# A minibinder for a split barrel general stress protein

This site posed the problem of covering greasy side chains while satisfying the polar groups around them. The target, a general stress protein from Paracoccaceae with an FMN-binding split barrel domain, offered M28, F38 and P40 on its strands and M145, L149 and L152 on a helical surface, with polar loops nearby. All complexes here were modelled, and all binding outcomes were predicted from them rather than measured.

Target sequence: MIGRGVCDMVLDLRRALFSEMATVQVGMLGVQGSALPFEPMVHLMAPSSPELWFLAEPDSDLVKAIEGSSTAAYCVTGRNHDLHACLTGPVRLAPDRRGLERVWSISAEAMFPGGLSNIDWTPLQVKVAEAVVWARPESAVVPGMEMILSTLQEQTLTDDKRQVLRF

Starting binder, with four helices: MKTREERLEFLKRYFSSTFKESDFESLFERFQRIVRTSGLDFSDKAILAALFLIRLERFGLIDRFIEYQ

Modelled complex:
Amino acid sequence: MIGRGVCDMVLDLRRALFSEMATVQVGMLGVQGSALPFEPMVHLMAPSSPELWFLAEPDSDLVKAIEGSSTAAYCVTGRNHDLHACLTGPVRLAPDRRGLERVWSISAEAMFPGGLSNIDWTPLQVKVAEAVVWARPESAVVPGMEMILSTLQEQTLTDDKRQVLRF
Amino acid sequence: MKTREERLEFLKRYFSSTFKESDFESLFERFQRIVRTSGLDFSDKAILAALFLIRLERFGLIDRFIEYQ
């Protein structure tokens, strides 16, 4: 009986990731080719949808790097320090605000006062293709930072707490 | 130009030793400079960004991070 519960919890990692991202709405967004490596951004998302939306300044290096399409990486950390993720996928400029409206009605209005009527922003859409997730039980002594550092140290990461989600 | 292993070791030591540095703006500018000059590919730079976020949350600096934008 306990074994079945553990398997279901492992299969729930995708749900845990999106649940944390609904609570912690800040991360580091990078776009391949941008002059700036990574920038703090607030993400907007619908529940269980592998799409992330961002509002960026029109003249930013981030927007300039996209030029039609590019690859984005978005990194987040959960509040309990036991879940960390880097989500990757294609990014595009999405001037059609209809997609944003669907996400906006789900997302916290307080993060962007003035809301959808604010025309000073350029919407970005990232279609998440893959997420690398590090999950560690809270009872573990080693912080998530040391787990991620060992990832960099080994180059070809094979460590036990790493999971890859595909969408 | 240093080898990739030497650069990664420097970054590992930087993140492990910066517990003494509490000023968000100084920490963020150092992070950006390291990433910009590292020579790492995009996927490794994303991992460094994840490490930076972990440090911000651990030291209660997430609200400053939002304000910096």
């Amino acid at each position: 009986m306990i074994g079945r519960g553990v398997c279901d919890m492992v299969l729930d990692l995708r749900r845990a990731l999106f649940s944390e991202m609904a609570t912690v709405q800040v991360g580091m967004l990078g776009v391949q080719g941008s002059a700036l490596p990574f920038e703090p951004m607030v993400h907007l998302m619908a529940p269980s949808s592998p799409e992330l939306w961002f509002l960026a300044e029109p003249d930013s290096d981030l927007v300039k790097a996209i030029e039609g399409s590019s690859t984005a990486a978005y990194c987040v950390t959960g509040r309990n320090h036991d879940l960390h993720a880097c989500l990757t996928g294609p990014v595009r400029l999405a001037p059609d605000r209809r997609g944003l409206e669907r996400v906006w009605s789900i997302s916290a209005e307080a993060m962007f006062p003035g809301g959808l009527s604010n025309i000073d922003w350029t919407p970005l859409q990232v279609k998440v293709a893959e997420a690398v997730v590090w999950a560690r039980p809270e009872s573990a002594v080693v912080p998530g930072m040391e787990m991620i550092l060992s990832t960099l140290q080994e180059q070809t990461l094979t460590d036990d707490k790493r999971q890859v989600l595909r969408f | 130009m240093k080898t990739r292993e030497e650069r990664l070791e420097f970054l590992k030591r930087y993140f492990s030793s910066t517990f003494k540095e509490s000023d968000f703006e100084s920490l963020f500018e150092r992070f950006q400079r390291i990433v910009r000059t590292s020579g790492l590919d995009f996927s490794d730079k994303a991992i460094l960004a994840a490490l930076f976020l972990i440090r911000l949350e651990r030291f209660g600096l997430i609200d400053r991070f939002i304000e910096y934008q």

Each variant was compared with the parent sequence, the best design at that point.

## Helix 3 and its neighbors

R to L at position 4 with L to K at position 51 left predicted affinity about level, and the parent stayed. Binder L51 had packed against target M145, I148 and L149. In a shifted pose, K51 hydrogen-bonded to the backbone of target L152 and Q155, while position 4 remained peripheral. New contacts from binder F15, F19 and D23 may have offset those lost by L8 and K12.

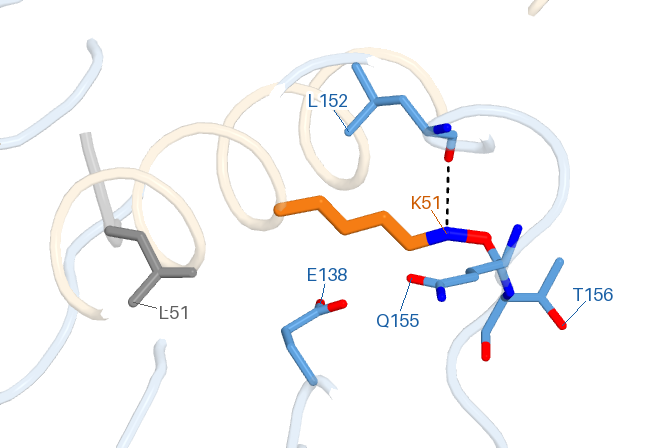
L to K at position 51 near target L152, Q155 and T156, with the old binder laid onto the new pose (old side chain gray, new orange, target residues blue). Dashes in these pictures mark polar contacts in a single prediction; the text follows the consensus of the predictions, so the two can differ.

Q to E at position 32 with F to L at position 42 scored below the parent. Binder Q32 had rested on target P37, and F42 had spanned target G30, V31, F38 and A73. The variant could not be placed reliably; the added charge or the missing ring could have been responsible.

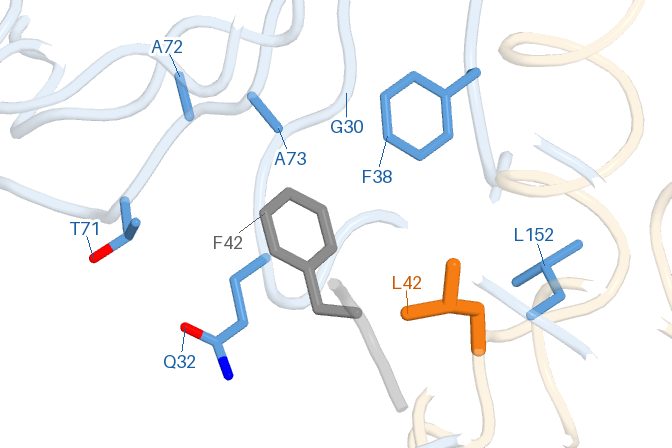
F to L at position 42, laid onto the earlier pose, near target G30, F38 and A73.

## Helices 4 and 1

I to Q at position 62 gave a predicted gain and was carried forward. The isoleucine had made no lasting contact, whereas the glutamine hydrogen-bonded to the backbone of target T77. An amide probably suited this polar edge better.

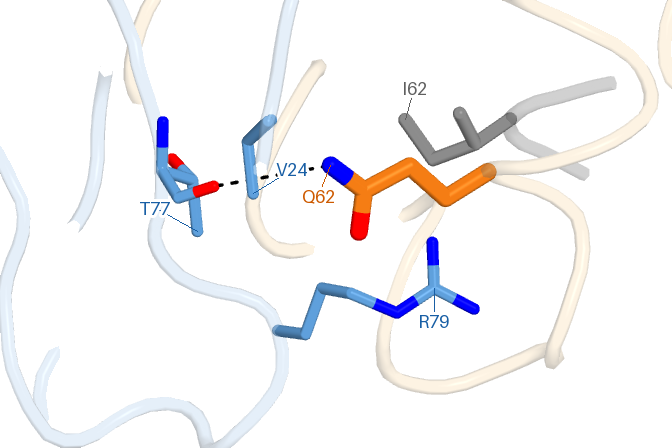
I to Q at position 62, near target V24, T77 and R79.

With L to Q at position 8, predicted affinity was lower. The leucine had packed on target L149, L152 and Q153. Glutamine hydrogen-bonded to the backbone of the last two but let go of L149, suggesting that nonpolar coverage was worth more here.

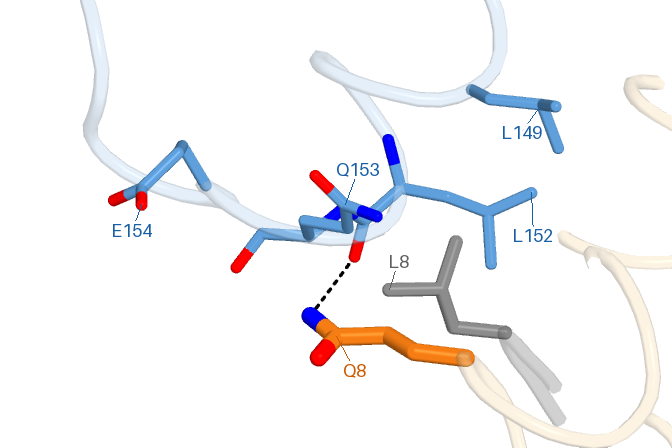
L to Q at position 8, near target L149, L152 and Q153.

## Around target F38

F to L at position 42 with A to W at position 46 brought a large predicted loss. Both original residues had touched target F38, and no trustworthy pose emerged. Tryptophan may have overfilled a space suited to alanine, although the change at 42 could also have contributed.

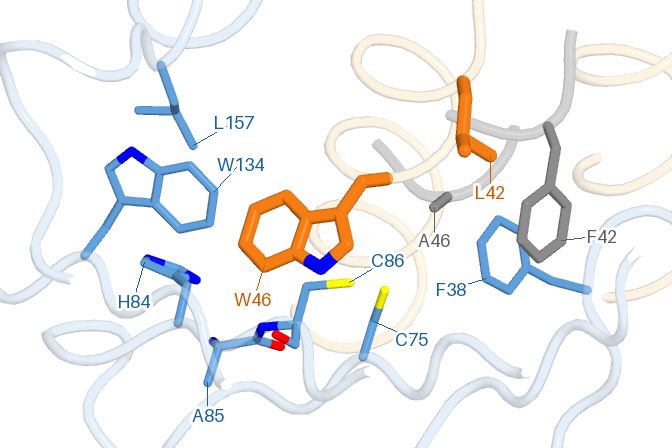
F to L at position 42 and A to W at position 46, near target F38, C75 and W134.

R to T at position 4 with F to Y at position 31 scored above the parent and replaced it. Threonine gave up the arginine's salt bridge to target E154 and backbone hydrogen bond to target L152. Tyrosine kept the ring contact with target M28, reached P37 and hydrogen-bonded to the F38 backbone. Adding a hydroxyl without sacrificing packing plausibly helped, but neither mutation was tested alone.

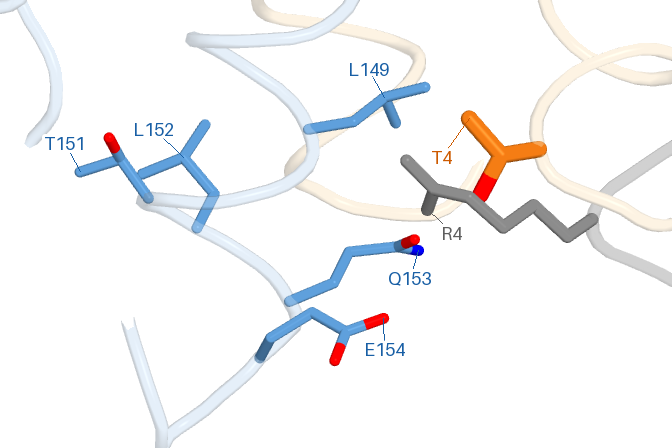
R to T at position 4, near target L149, L152 and E154.

## Helix 4 and the polar rim

E to P at position 67 scored far below the parent. The glutamate had no stable target contact, yet the variant had no dependable pose. Proline lacks the backbone NH that helices use for hydrogen bonding, so it probably disrupted helix 4.

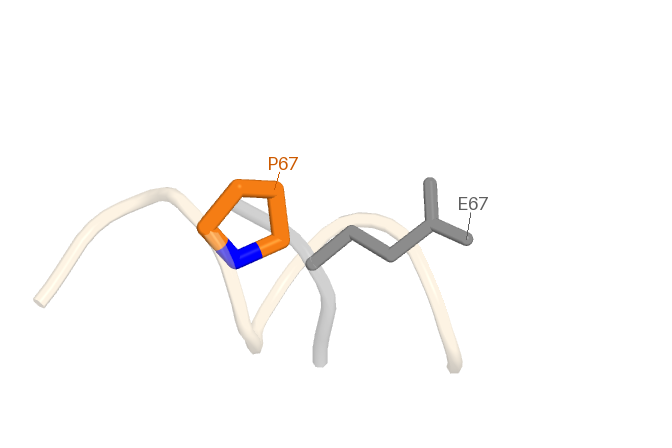
E to P at position 67, laid onto the earlier pose, with no target residue close enough to draw.

Predicted affinity was much lower with E to W at position 57. The glutamate had hydrogen-bonded to both the side chain and backbone of target H81. Tryptophan lost these bonds, touched target V24 and R79, and bonded to the T77 backbone, which binder Q62 released. The loop apparently preferred an acidic partner to a bulky ring.

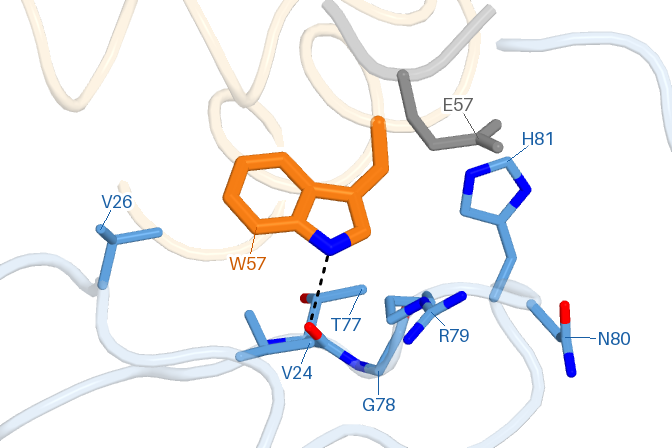
E to W at position 57, near target T77, R79 and H81.

D to Y at position 63 with Q to L at position 69 produced a large predicted loss. Binder D63 had formed a salt bridge with target R79, and tyrosine found no steady partner. Position 69 kept target P40 but lost V26 and V42 as the pose shifted. Either change could have weakened this edge.

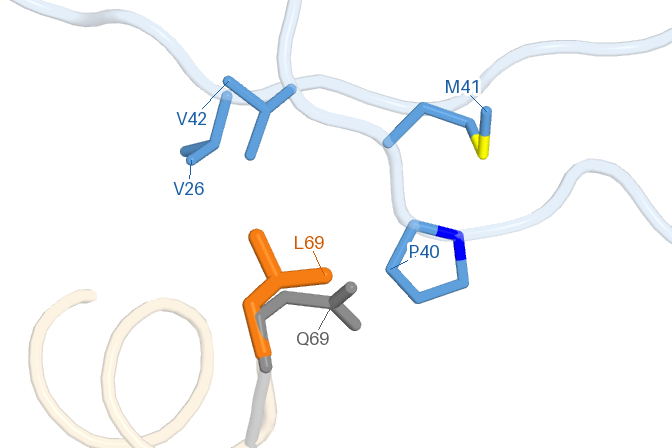
Q to L at position 69 near target V26, P40 and V42, with the old binder laid onto the new pose.

K to Q at position 45 with Q to R at position 69 also fell far below the parent in the predictions. Binder K45 had hydrogen-bonded to the backbone of target S34 and L36; the shorter, neutral glutamine kept only the packing on target F38. Binder R69 traded its predecessor's packing for a backbone hydrogen bond to target M111, so both positions had surrendered contacts.

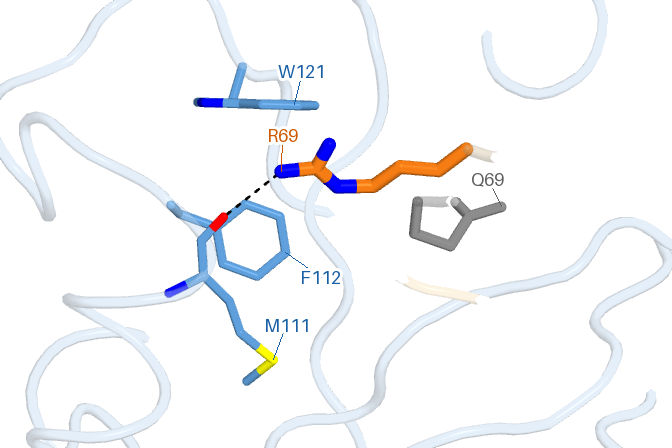
Q to R at position 69 near target M111, F112 and W121, with the old binder laid onto the new pose.

## Along helix 3

For S to M at position 43, the predicted loss was large. Serine had sat against target L152 and hydrogen-bonded to target Q153. Methionine held neither contact, and the salt bridge from binder D63 also disappeared. A small polar group seemed to fit this spot better.

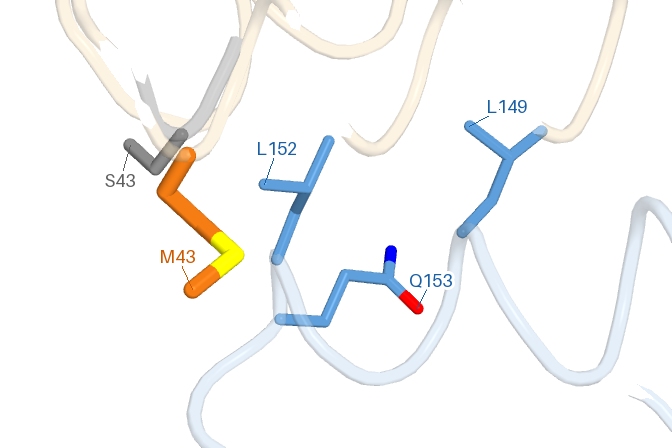
S to M at position 43, near target L149, L152 and Q153.

I to M at position 47 with A to E at position 50 lowered predicted affinity. Methionine kept target I148 and L149 but exchanged M145 for L152. Alanine had only grazed target C75, W134 and I148, while glutamate packed on I148 and hydrogen-bonded to target T77. Placing a charge in such nonpolar surroundings may have cost more than that bond returned.

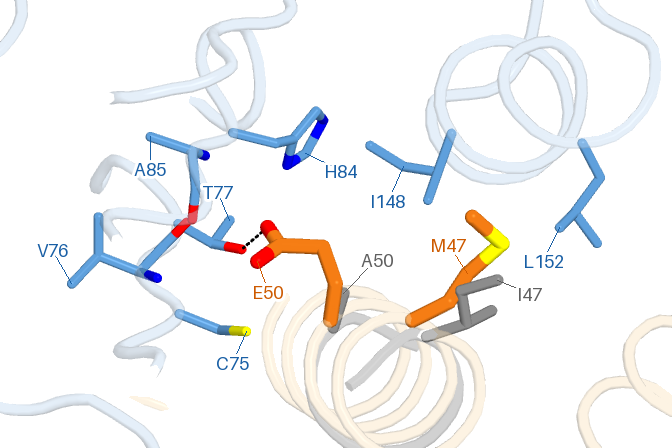
I to M at position 47 and A to E at position 50, near target T77, I148 and L152.

Predicted affinity was higher with L to I at position 56 and R to F at position 58, and this became the parent. Position 56 made no regular contact before or after, and position 58 still only brushed target H81. Elsewhere, binder F24, F28 and L53 gained packing on target P40, M28 and G27 respectively, while binder Q62 lost its hydrogen bond. The mutated residues' own contacts did not explain the gain.

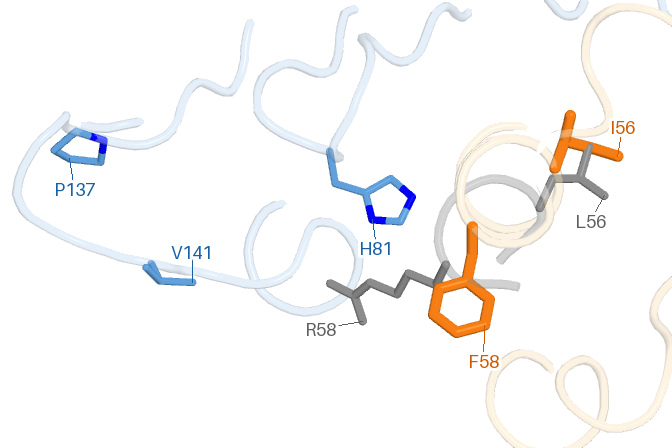
R to F at position 58 and L to I at position 56, near target H81, P137 and V141.

## Helix 4 and the target loop at S34

On this parent, E to P at position 67 scored far below the unmutated sequence. An outward position with no steady contact again gave an uncertain pose, consistent with damage to the helix.

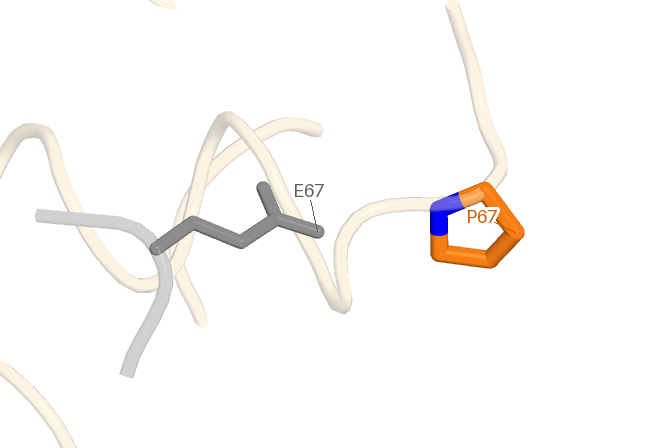
E to P at position 67, laid onto the earlier pose, with no target residue near enough to show.

K to Q at position 45 with F to Y at position 65 gave a large predicted loss. Binder K45 had held the target loop, and F65 had covered target V26, G27, M28 and P40. A hydroxyl may have been unwelcome on that nonpolar patch, but without a credible pose the cause stayed unclear.

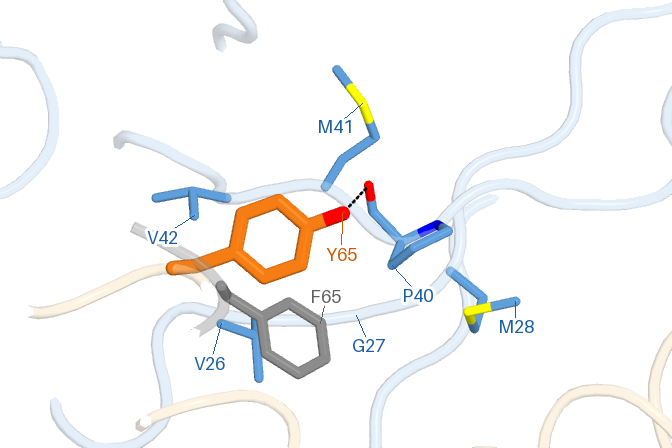
F to Y at position 65, near target V26, M28 and P40.

L to Q at position 8 with K to Q at position 45 left predicted affinity much lower. Binder Q8 merely skimmed target L152, and Q45 again lacked the loop hydrogen bonds. The mutation at 8 alone had cost less on an earlier parent, suggesting that losing the lysine added to the damage.

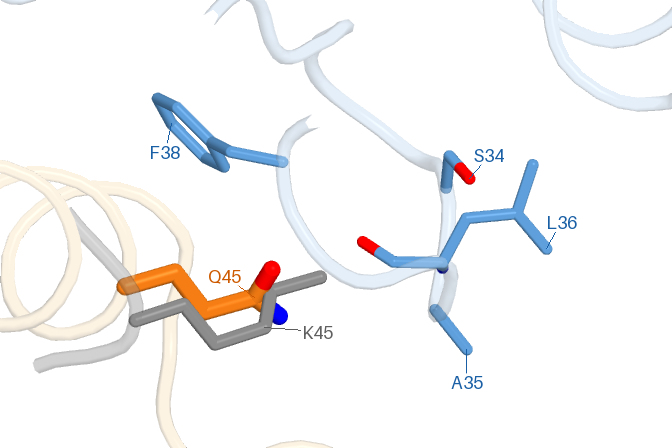
K to Q at position 45, near target S34, L36 and F38.

## The whole interface

The best design carried T4, Y31, I56, F58 and Q62. It scored far above the start, and its interface was modelled with confidence.

Final binder: MKTTEERLEFLKRYFSSTFKESDFESLFERYQRIVRTSGLDFSDKAILAALFLIRIEFFGLQDRFIEYQ

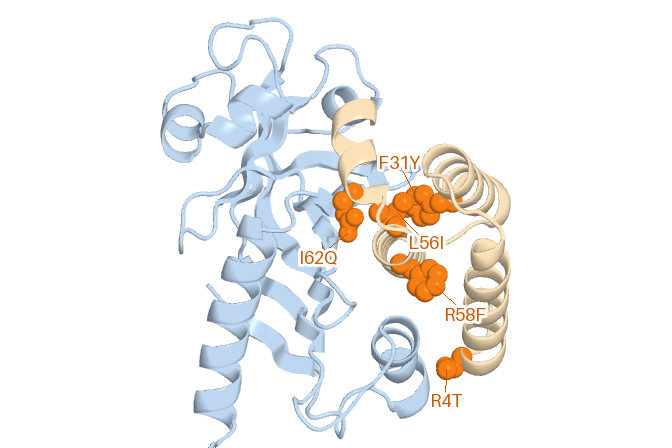
The final complex, with the target pale blue, the binder pale orange and side chains that differ from the start as orange spheres.

The predictions favored nonpolar coverage by the binder: F42, L53 and F65 on the target's strands, small A46 and A49 beside target F38, and L8 against its helix. At the rim, they favored designs with binder Y31 and K45 bonded to the target backbone, an acid at 57 facing target H81, a small polar residue at 43 and glutamine at 62. They disfavored proline at 67, bulk at 43 or 57, and trading leucine's packing at 8 for hydrogen bonds. Replacing binder F42, K45 or Q69 always accompanied a predicted loss, though only in paired mutations, so those preferences remained less certain.